Target, a helix-turn-helix transcriptional regulator from Lachnospiraceae (possibly one domain of it): MAFAEINIQEIIQEKKNNSEEFYNTWKKSEDEYRLIAEMIELRKQKGISQTQLARTIGNRQQVISRIEKKENSPSLKMFCCILDSLGYELKIVKKN

Starting binder, a 93-residue minibinder: GKKYDPKFSEEHKELMEEVKEKGKKFEERVKKIKKGDKEALIKALVKFLIDVDLILNVMPKEFFKDGEDEEPDKAFRKFAEEIILEVIKKVLQ

Predicted complex (target, then binder):
């Protein structure tokens, strides 16, 4: 494979096409990981450390760290609590 | 030095450091995976690829002003993708 001539999107698509296990894992993880990435971005934009966020929601820094590393999935309750502390809320919107 | 193109903005440099950090964490995670544990390896790879895809595709547009030359953005993406590919080769070989 000529990695030097292939962008990351092509690598992702090639792995999806050639591995059912990769595709299924990607599909299961994608929405959660994108939401976690947005949460991290919000925390950083506000200048809030993981330690400060943990204190605000009454939890340990290691819990926030593991969520951000995607080692542990947050419960819906935990995710909403984090977003509330950042000034955000979840909304259900209709897909097109 | 760091082999950054002089045209890269501070925002490009910050994004590149995030890419490098994700690569380091991916490498560390794979070192802890038992040989032959294909499921764990695929999960680690998926996480790494989603993370770097988001860095490359969700954030960059916010760092560039209207009317700026897109050539530094294209150079940054190419440079970052080369680093990501090197990490994948190193870890999966």
């Amino acid at each position: 494979m000529a990695f030097a001539e292939i962008n990351i999107q092509e690598i992702i698509q090639e792995k999806k096409n050639n591995s059912e296990e990769f595709y299924n894992t990607w599909k299961k993880s994608e929405d959660e990981y994108r939401l976690i990435a947005e949460m991290i971005e919000l925390r950083k934009q506000k200048g809030i450390s993981q330690t400060q966020l943990a204190r605000t929601i009454g939890n340990r820094q290691q819990v926030i760290s593991r969520i951000e590393k995607k080692e542990n999935s947050p419960s819906l309750k935990m995710f909403c609590c984090i977003l509330d502390s950042l000034g955000y809320e979840l909304k259900i919107v209709k897909k097109n | 030095g760091k082999k950054y193109d002089p045209k890269f903005s501070e925002e490009h440099k910050e994004l590149m450091e995030e890419v490098k950090e994700k690569g380091k964490k991916f490498e560390e995670r794979v070192k802890k995976i038992k040989k032959g544990d294909k499921e764990a390896l695929i999960k680690a790879l998926v996480k790494f690829l989603i993370d770097v895809d988001l860095i490359l595709n969700v954030m960059p547009k916010e760092f560039f002003k209207d009317g700026e030359d897109e050539e530094p953005d294209k150079a940054f993406r190419k440079f970052a993708e080369e680093i990501i590919l090197e990490v994948i080769k190193k870890v999966l070989q």

The site is mostly helical. The binder's second helix lies along a largely nonpolar stretch formed by target I12, F22, W26 and Y33, while its third helix covers target I8. Its first helix faces a charged region that includes target K44, K69 and K70.

All structures and binding changes here are computed by a prediction model, and none is measured. Each variant is compared with the reference, meaning the best design so far, and every mutation is in the binder.

## Variant 1

L49->R with D53->L is expected to reduce affinity sharply. In the reference, L49 sits against target I12, F22 and W26, and D53 hydrogen-bonds to target Q9. The variant has no reliable bound structure. Putting a charge into a nonpolar patch is a likely cause, though leucine also gives up the hydrogen bond at 53.

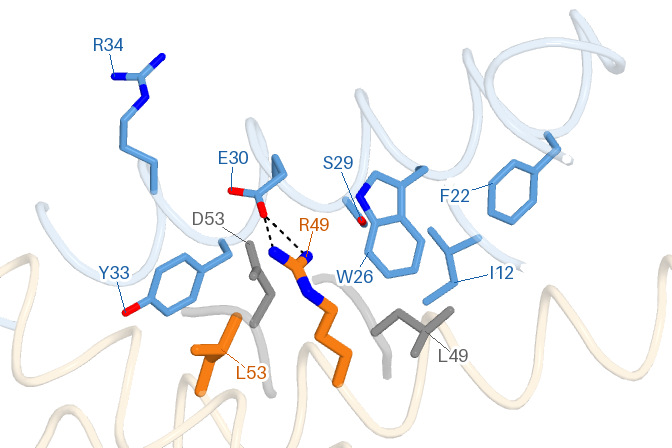
L49->R and D53->L near target I12, F22 and W26, with old side chains in gray, new ones in orange and target residues in blue. These views use one predicted model apiece and draw its polar contacts as dashes; a bond that most other predictions lack is treated as absent in the text.

## Variant 2

For K43->N with K47->Y, the model expects a large drop in affinity. Binder K43 only grazes target T25, whereas K47 lies against target Y33 and K70. A rigid ring may fit there less well than a flexible lysine, but the variant's placement is too uncertain to show this.

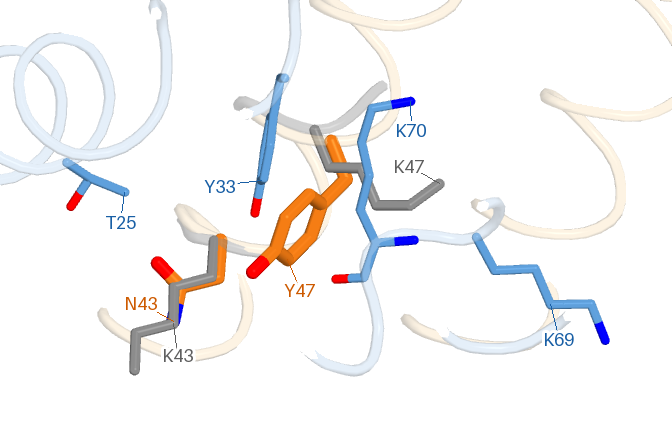
K47->Y and K43->N near target T25, Y33 and K70, with the variant laid onto the earlier design's pose.

## Variant 3

Together, E39->V, I42->V and E81->Y are expected to reduce affinity greatly. Binder E39 is peripheral, but I42 rests on target E21, F22 and T25, and E81 hydrogen-bonds to the backbone of target I8. Valine shortens one contact residue and tyrosine enlarges the other. Either could explain why no convincing complex emerges.

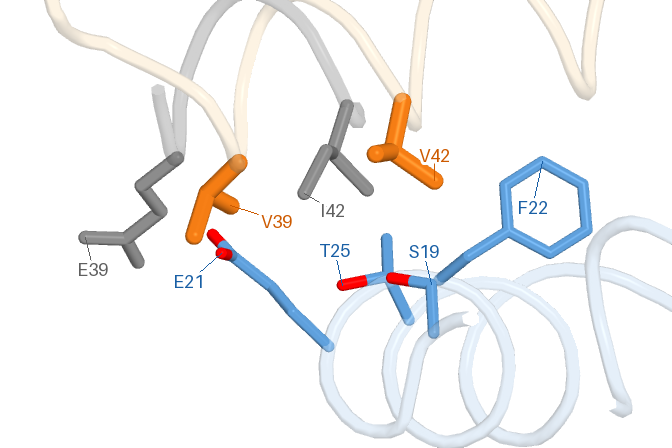
I42->V and E39->V near target E21, F22 and T25.

## Variant 4

E39->R, K47->R and E81->L are expected to reduce affinity. Arginine keeps the charge at 47 but brings a broader tip toward target Y33 and K70, and a leucine side chain at 81 cannot hydrogen-bond to target I8. The binding mode is again uncertain, so these are only possible causes.

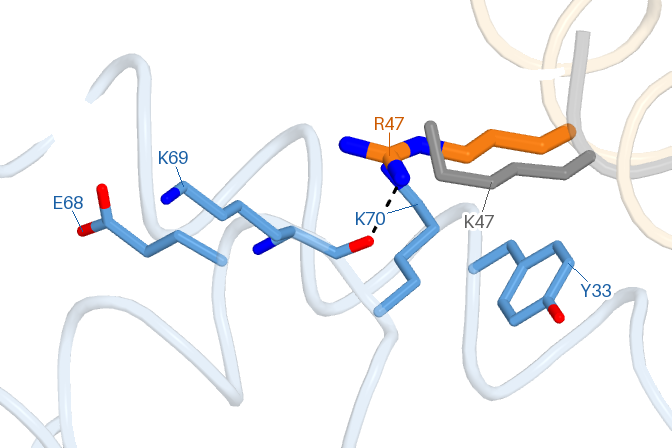
K47->R near target Y33, K69 and K70.

## Variant 5

A steep fall in affinity is expected from E39->D with I42->M. The model cannot dock this variant with confidence. Since binder E39 hardly reaches target E21, suspicion falls more on replacing the branched isoleucine against target F22 with a longer, floppier methionine.

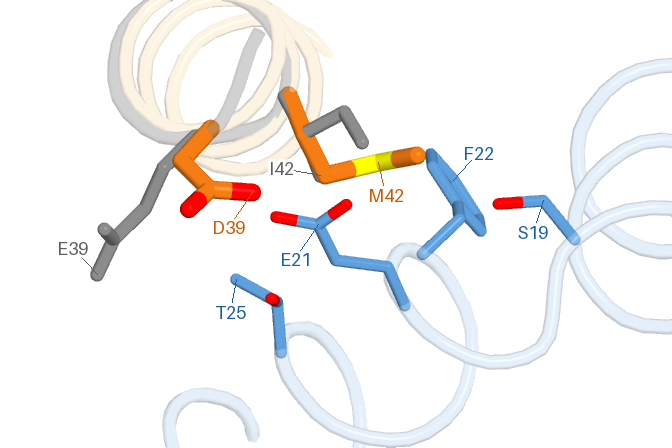
I42->M and E39->D near target E21, F22 and T25, with the variant laid onto the earlier design's pose.

## Variant 6

D51->I with E81->Q is expected to enhance affinity. Binder position 51 trades a salt bridge with target K70 for packing against the same residue. Q81 keeps the contact with target I8 and the hydrogen bond to its backbone, although binder L85 loses touch with target I11.

Both mutations remove a negative charge from the interface, which may lower the cost of shedding water. Both are carried forward in the new reference.

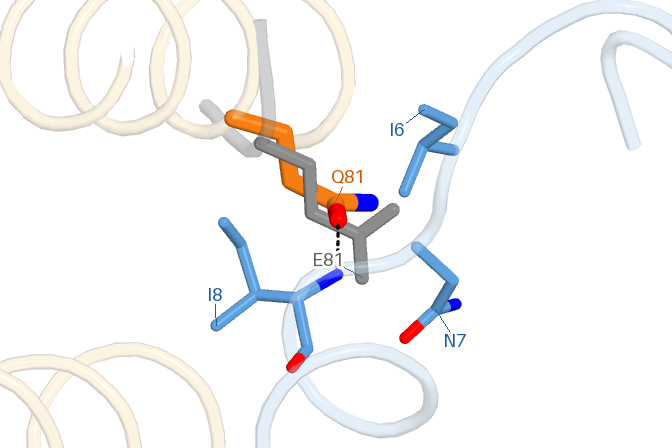
E81->Q near target I6, N7 and I8.

## Variant 7

With E14->R, E18->S and K78->Q, affinity is expected to rise. In the reference, binder E14 pairs with target K44, and E18 no longer has a stable partner. Now R14 forms a salt bridge with target E41 and lies along K44 and Q45, while S18 hydrogen-bonds to that same glutamate. Q78 makes no lasting contact.

Binder E21 takes over the bridge to target K44, and binder I50 and I51 gain packing on target R34 and A37, respectively. Replacing two acids with hydrogen-bond donors plausibly suits target E41. All three mutations join the reference.

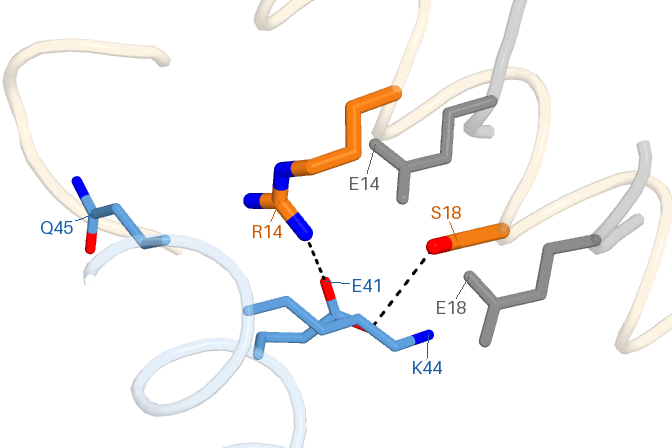
E14->R and E18->S near target E41, K44 and Q45.

## Variant 8

L15->K, L54->Y and L85->I are expected to reduce affinity substantially. Binder L54 spans target R34, A37 and E38, but tyrosine here keeps only E38. Binder position 85 shifts from target I8 to I6 and I11, and position 15 remains at the fringe of target E41. Altered packing may be responsible, but no single mutation can be blamed.

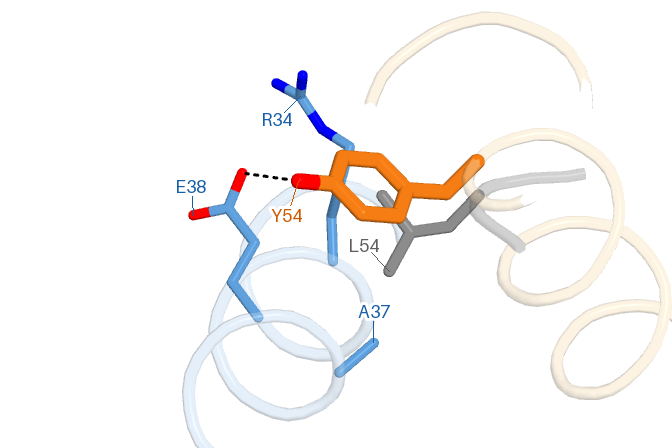
L54->Y near target R34, A37 and E38.

## Variant 9

Combining R14->A and N57->Q is expected to cost a great deal of affinity. Alanine gives up the arginine's contacts with target E41, K44 and Q45. The links from binder S18 to target E41, binder E21 to target K44 and binder I50 to target R34 also disappear.

Binder Q57 gains packing on target Q9, which asparagine only brushes. The pattern suggests that R14 steadies the surrounding polar network.

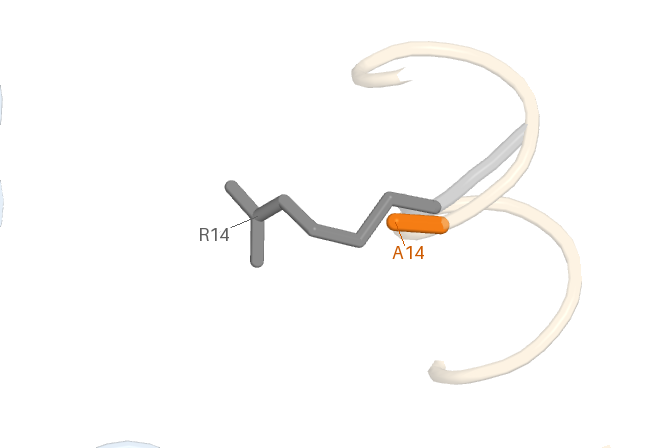
R14->A, with the old binder laid onto the new pose and no target residue close enough to be drawn.

## Variant 10

I42->L with L49->G is expected to reduce affinity severely. Both binder positions touch target F22 in the reference, and the variant finds no dependable binding mode. Glycine removes the side chain covering target I12 and W26 and tends to destabilize helices, making it the likelier culprit.

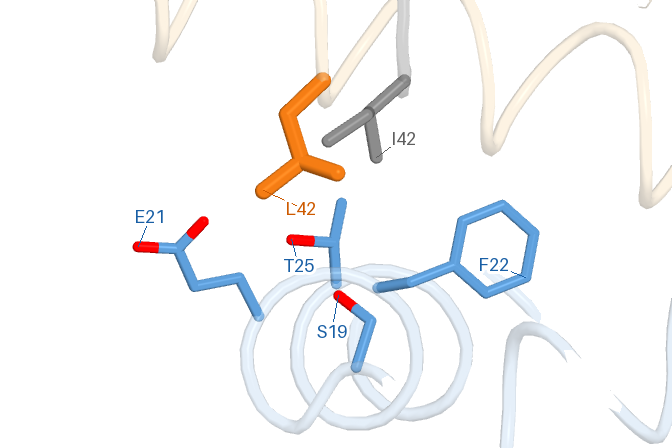
I42->L near target E21, F22 and T25.

## Variant 11

S18->N and V58->Y bring a large expected reduction in affinity. Binder N18 loses the serine's hydrogen bond to target E41 and only skims K44. Y58 makes just a glancing contact with target E38, much as valine does with R34.

Binder I51 also leaves target A37, while binder L85 gains target I6. The larger side chains seem to disturb existing contacts and add little of their own.

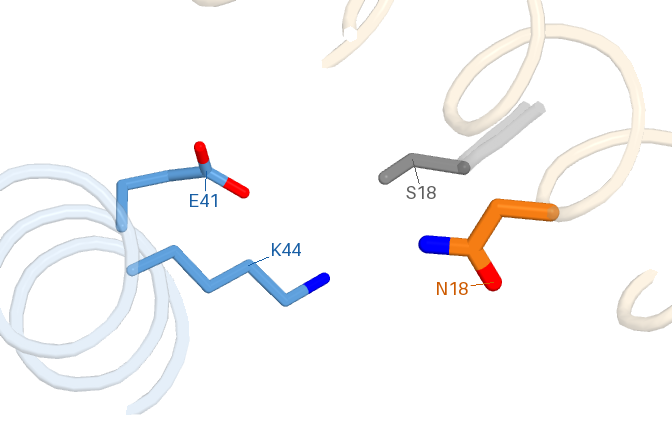
S18->N near target E41 and K44.

## Variant 12

The pair K25->Q and V58->L is expected to enhance affinity. Binder L58 reaches far enough to pack against target E41, and binder I55 joins it, while binder M59 leaves that residue and L85 leaves target I8.

Position 25 remains a marginal contact, but glutamine removes a positive charge near target K69. Less repulsion, better packing or both could explain the gain, and both mutations enter the reference.

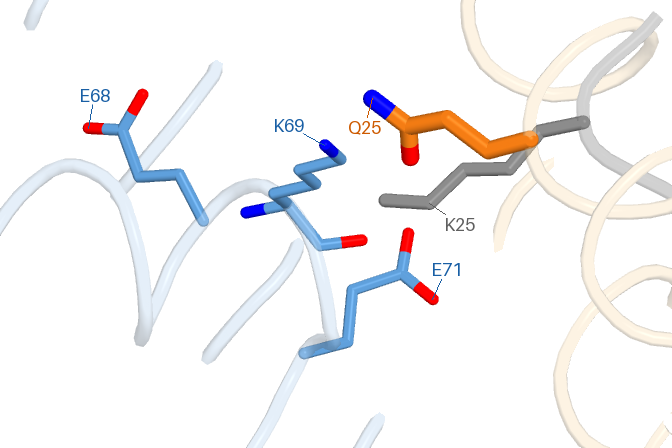
K25->Q near target E68, K69 and E71.

## Variant 13

I42->L, K47->M and L58->D are expected to reduce affinity markedly. Binder L42 keeps target E21 and F22 and adds T25. M47 still touches target Y33, but loses the lysine's contact with E71 and its hydrogen bond to the K70 backbone. D58 swaps packing on target E41 for a salt bridge with R34.

Binder L45 also comes away from target K15 and F22, and binder R14 from target K44. The new bridge, even with binder L85 back on target I8, apparently does not repay these losses.

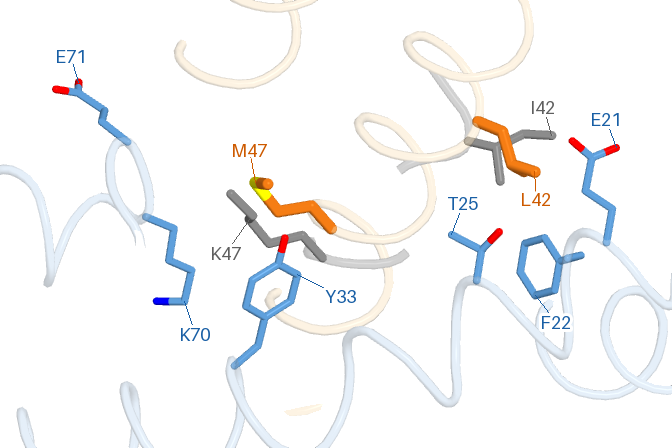
I42->L and K47->M near target F22, Y33, K70 and E71.

## Variant 14

Affinity is expected to fall heavily with L45->S, L49->A and I88->V, and the model offers no trustworthy complex. Binder I88 has no regular partner on the target, but the two leucines together cover target I12, K15, F22 and W26. Shrinking both probably leaves too little nonpolar surface to fill this patch.

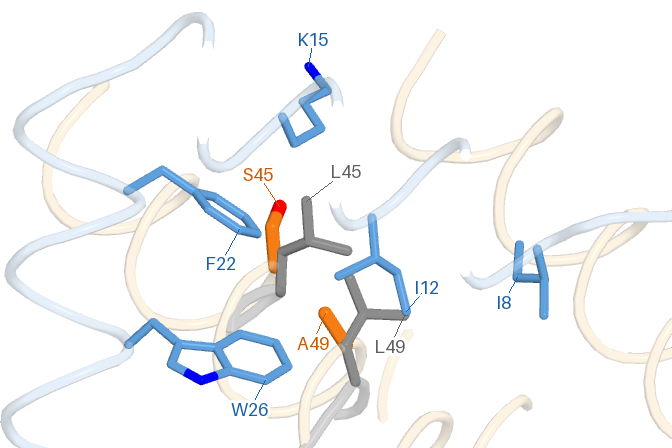
L49->A and L45->S near target I12, K15, F22 and W26.

## Variant 15

I42->T with L54->Y is expected to reduce affinity. Binder T42 still meets target E21 and F22, but with a smaller, more polar side chain. Y54 keeps target A37 and E38 and exchanges R34 for E41, while binder R14 loses target Q45. These modest shifts do not clearly explain the decline.

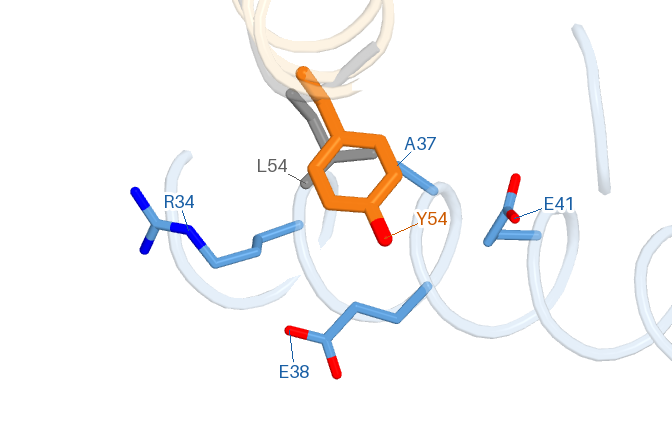
L54->Y near target R34, A37, E38 and E41.

## Variant 16

D53->E with L54->Y is expected to leave affinity essentially unchanged. Binder E53 preserves the hydrogen bond to target Q9 and the packing on I12, but lacks the aspartate's salt bridge with R34. Y54 again touches target A37, E38 and E41.

Tyrosine is therefore tolerated in this setting. That points toward its companion mutations in variants 8 and 15, unless E53 compensates for it here. The reference stays as it is.

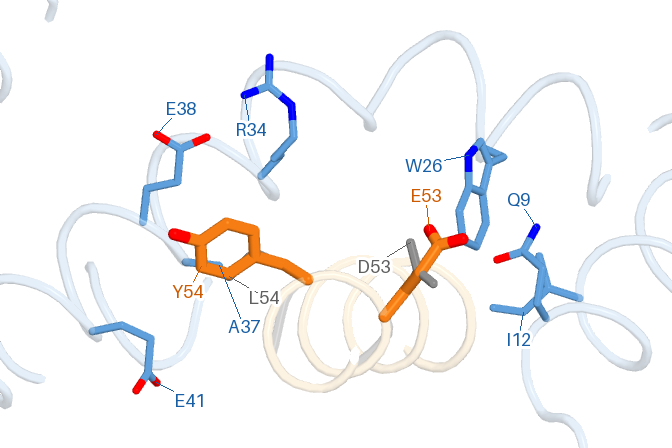
L54->Y and D53->E near target Q9, R34, E38 and E41.

## What the predictions favor

The best design overall is variant 12: GKKYDPKFSEEHKRLMESVKEKGKQFEERVKKIKKGDKEALIKALVKFLIIVDLILNLMPKEFFKDGEDEEPDKAFRQFAQEIILEVIKKVLQ

It carries E14->R, E18->S, K25->Q, D51->I, V58->L, K78->Q and E81->Q. Its interface is modelled with confidence, and it is expected to bind far more tightly than the starting binder.

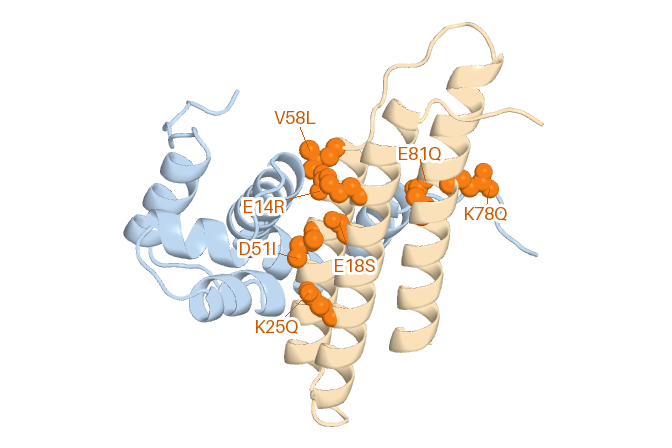
The whole final complex, with the target in pale blue, the binder in pale orange and side chains that differ from the start as orange spheres.

Mutations always come in groups here, so preferences at single positions are inferences. The predictions favor a nonpolar core of binder I42, L45, V46, L49 and I50 over the surface around target I12, F22, W26 and Y33. Binder I51, L54, I55 and L58 extend it toward target A37 and E41, and binder L56 and I84 cover target I8.

Around that core, they favor specific polar partners. For target E41 and K44, these are an arginine at binder position 14, a small hydroxyl at 18 and an acid at 21. A lysine at 47 suits target Y33 and the K70 backbone, an acid at 53 suits target Q9, and a glutamine at 81 suits the target I8 backbone. A neutral residue at 25 avoids a like charge near target K69.

The predictions argue against shrinking or charging L49, trimming R14, or putting tyrosine or aspartate at 58. Every variant that replaces I42 or K47 is also expected to lose affinity, even when the swap looks conservative.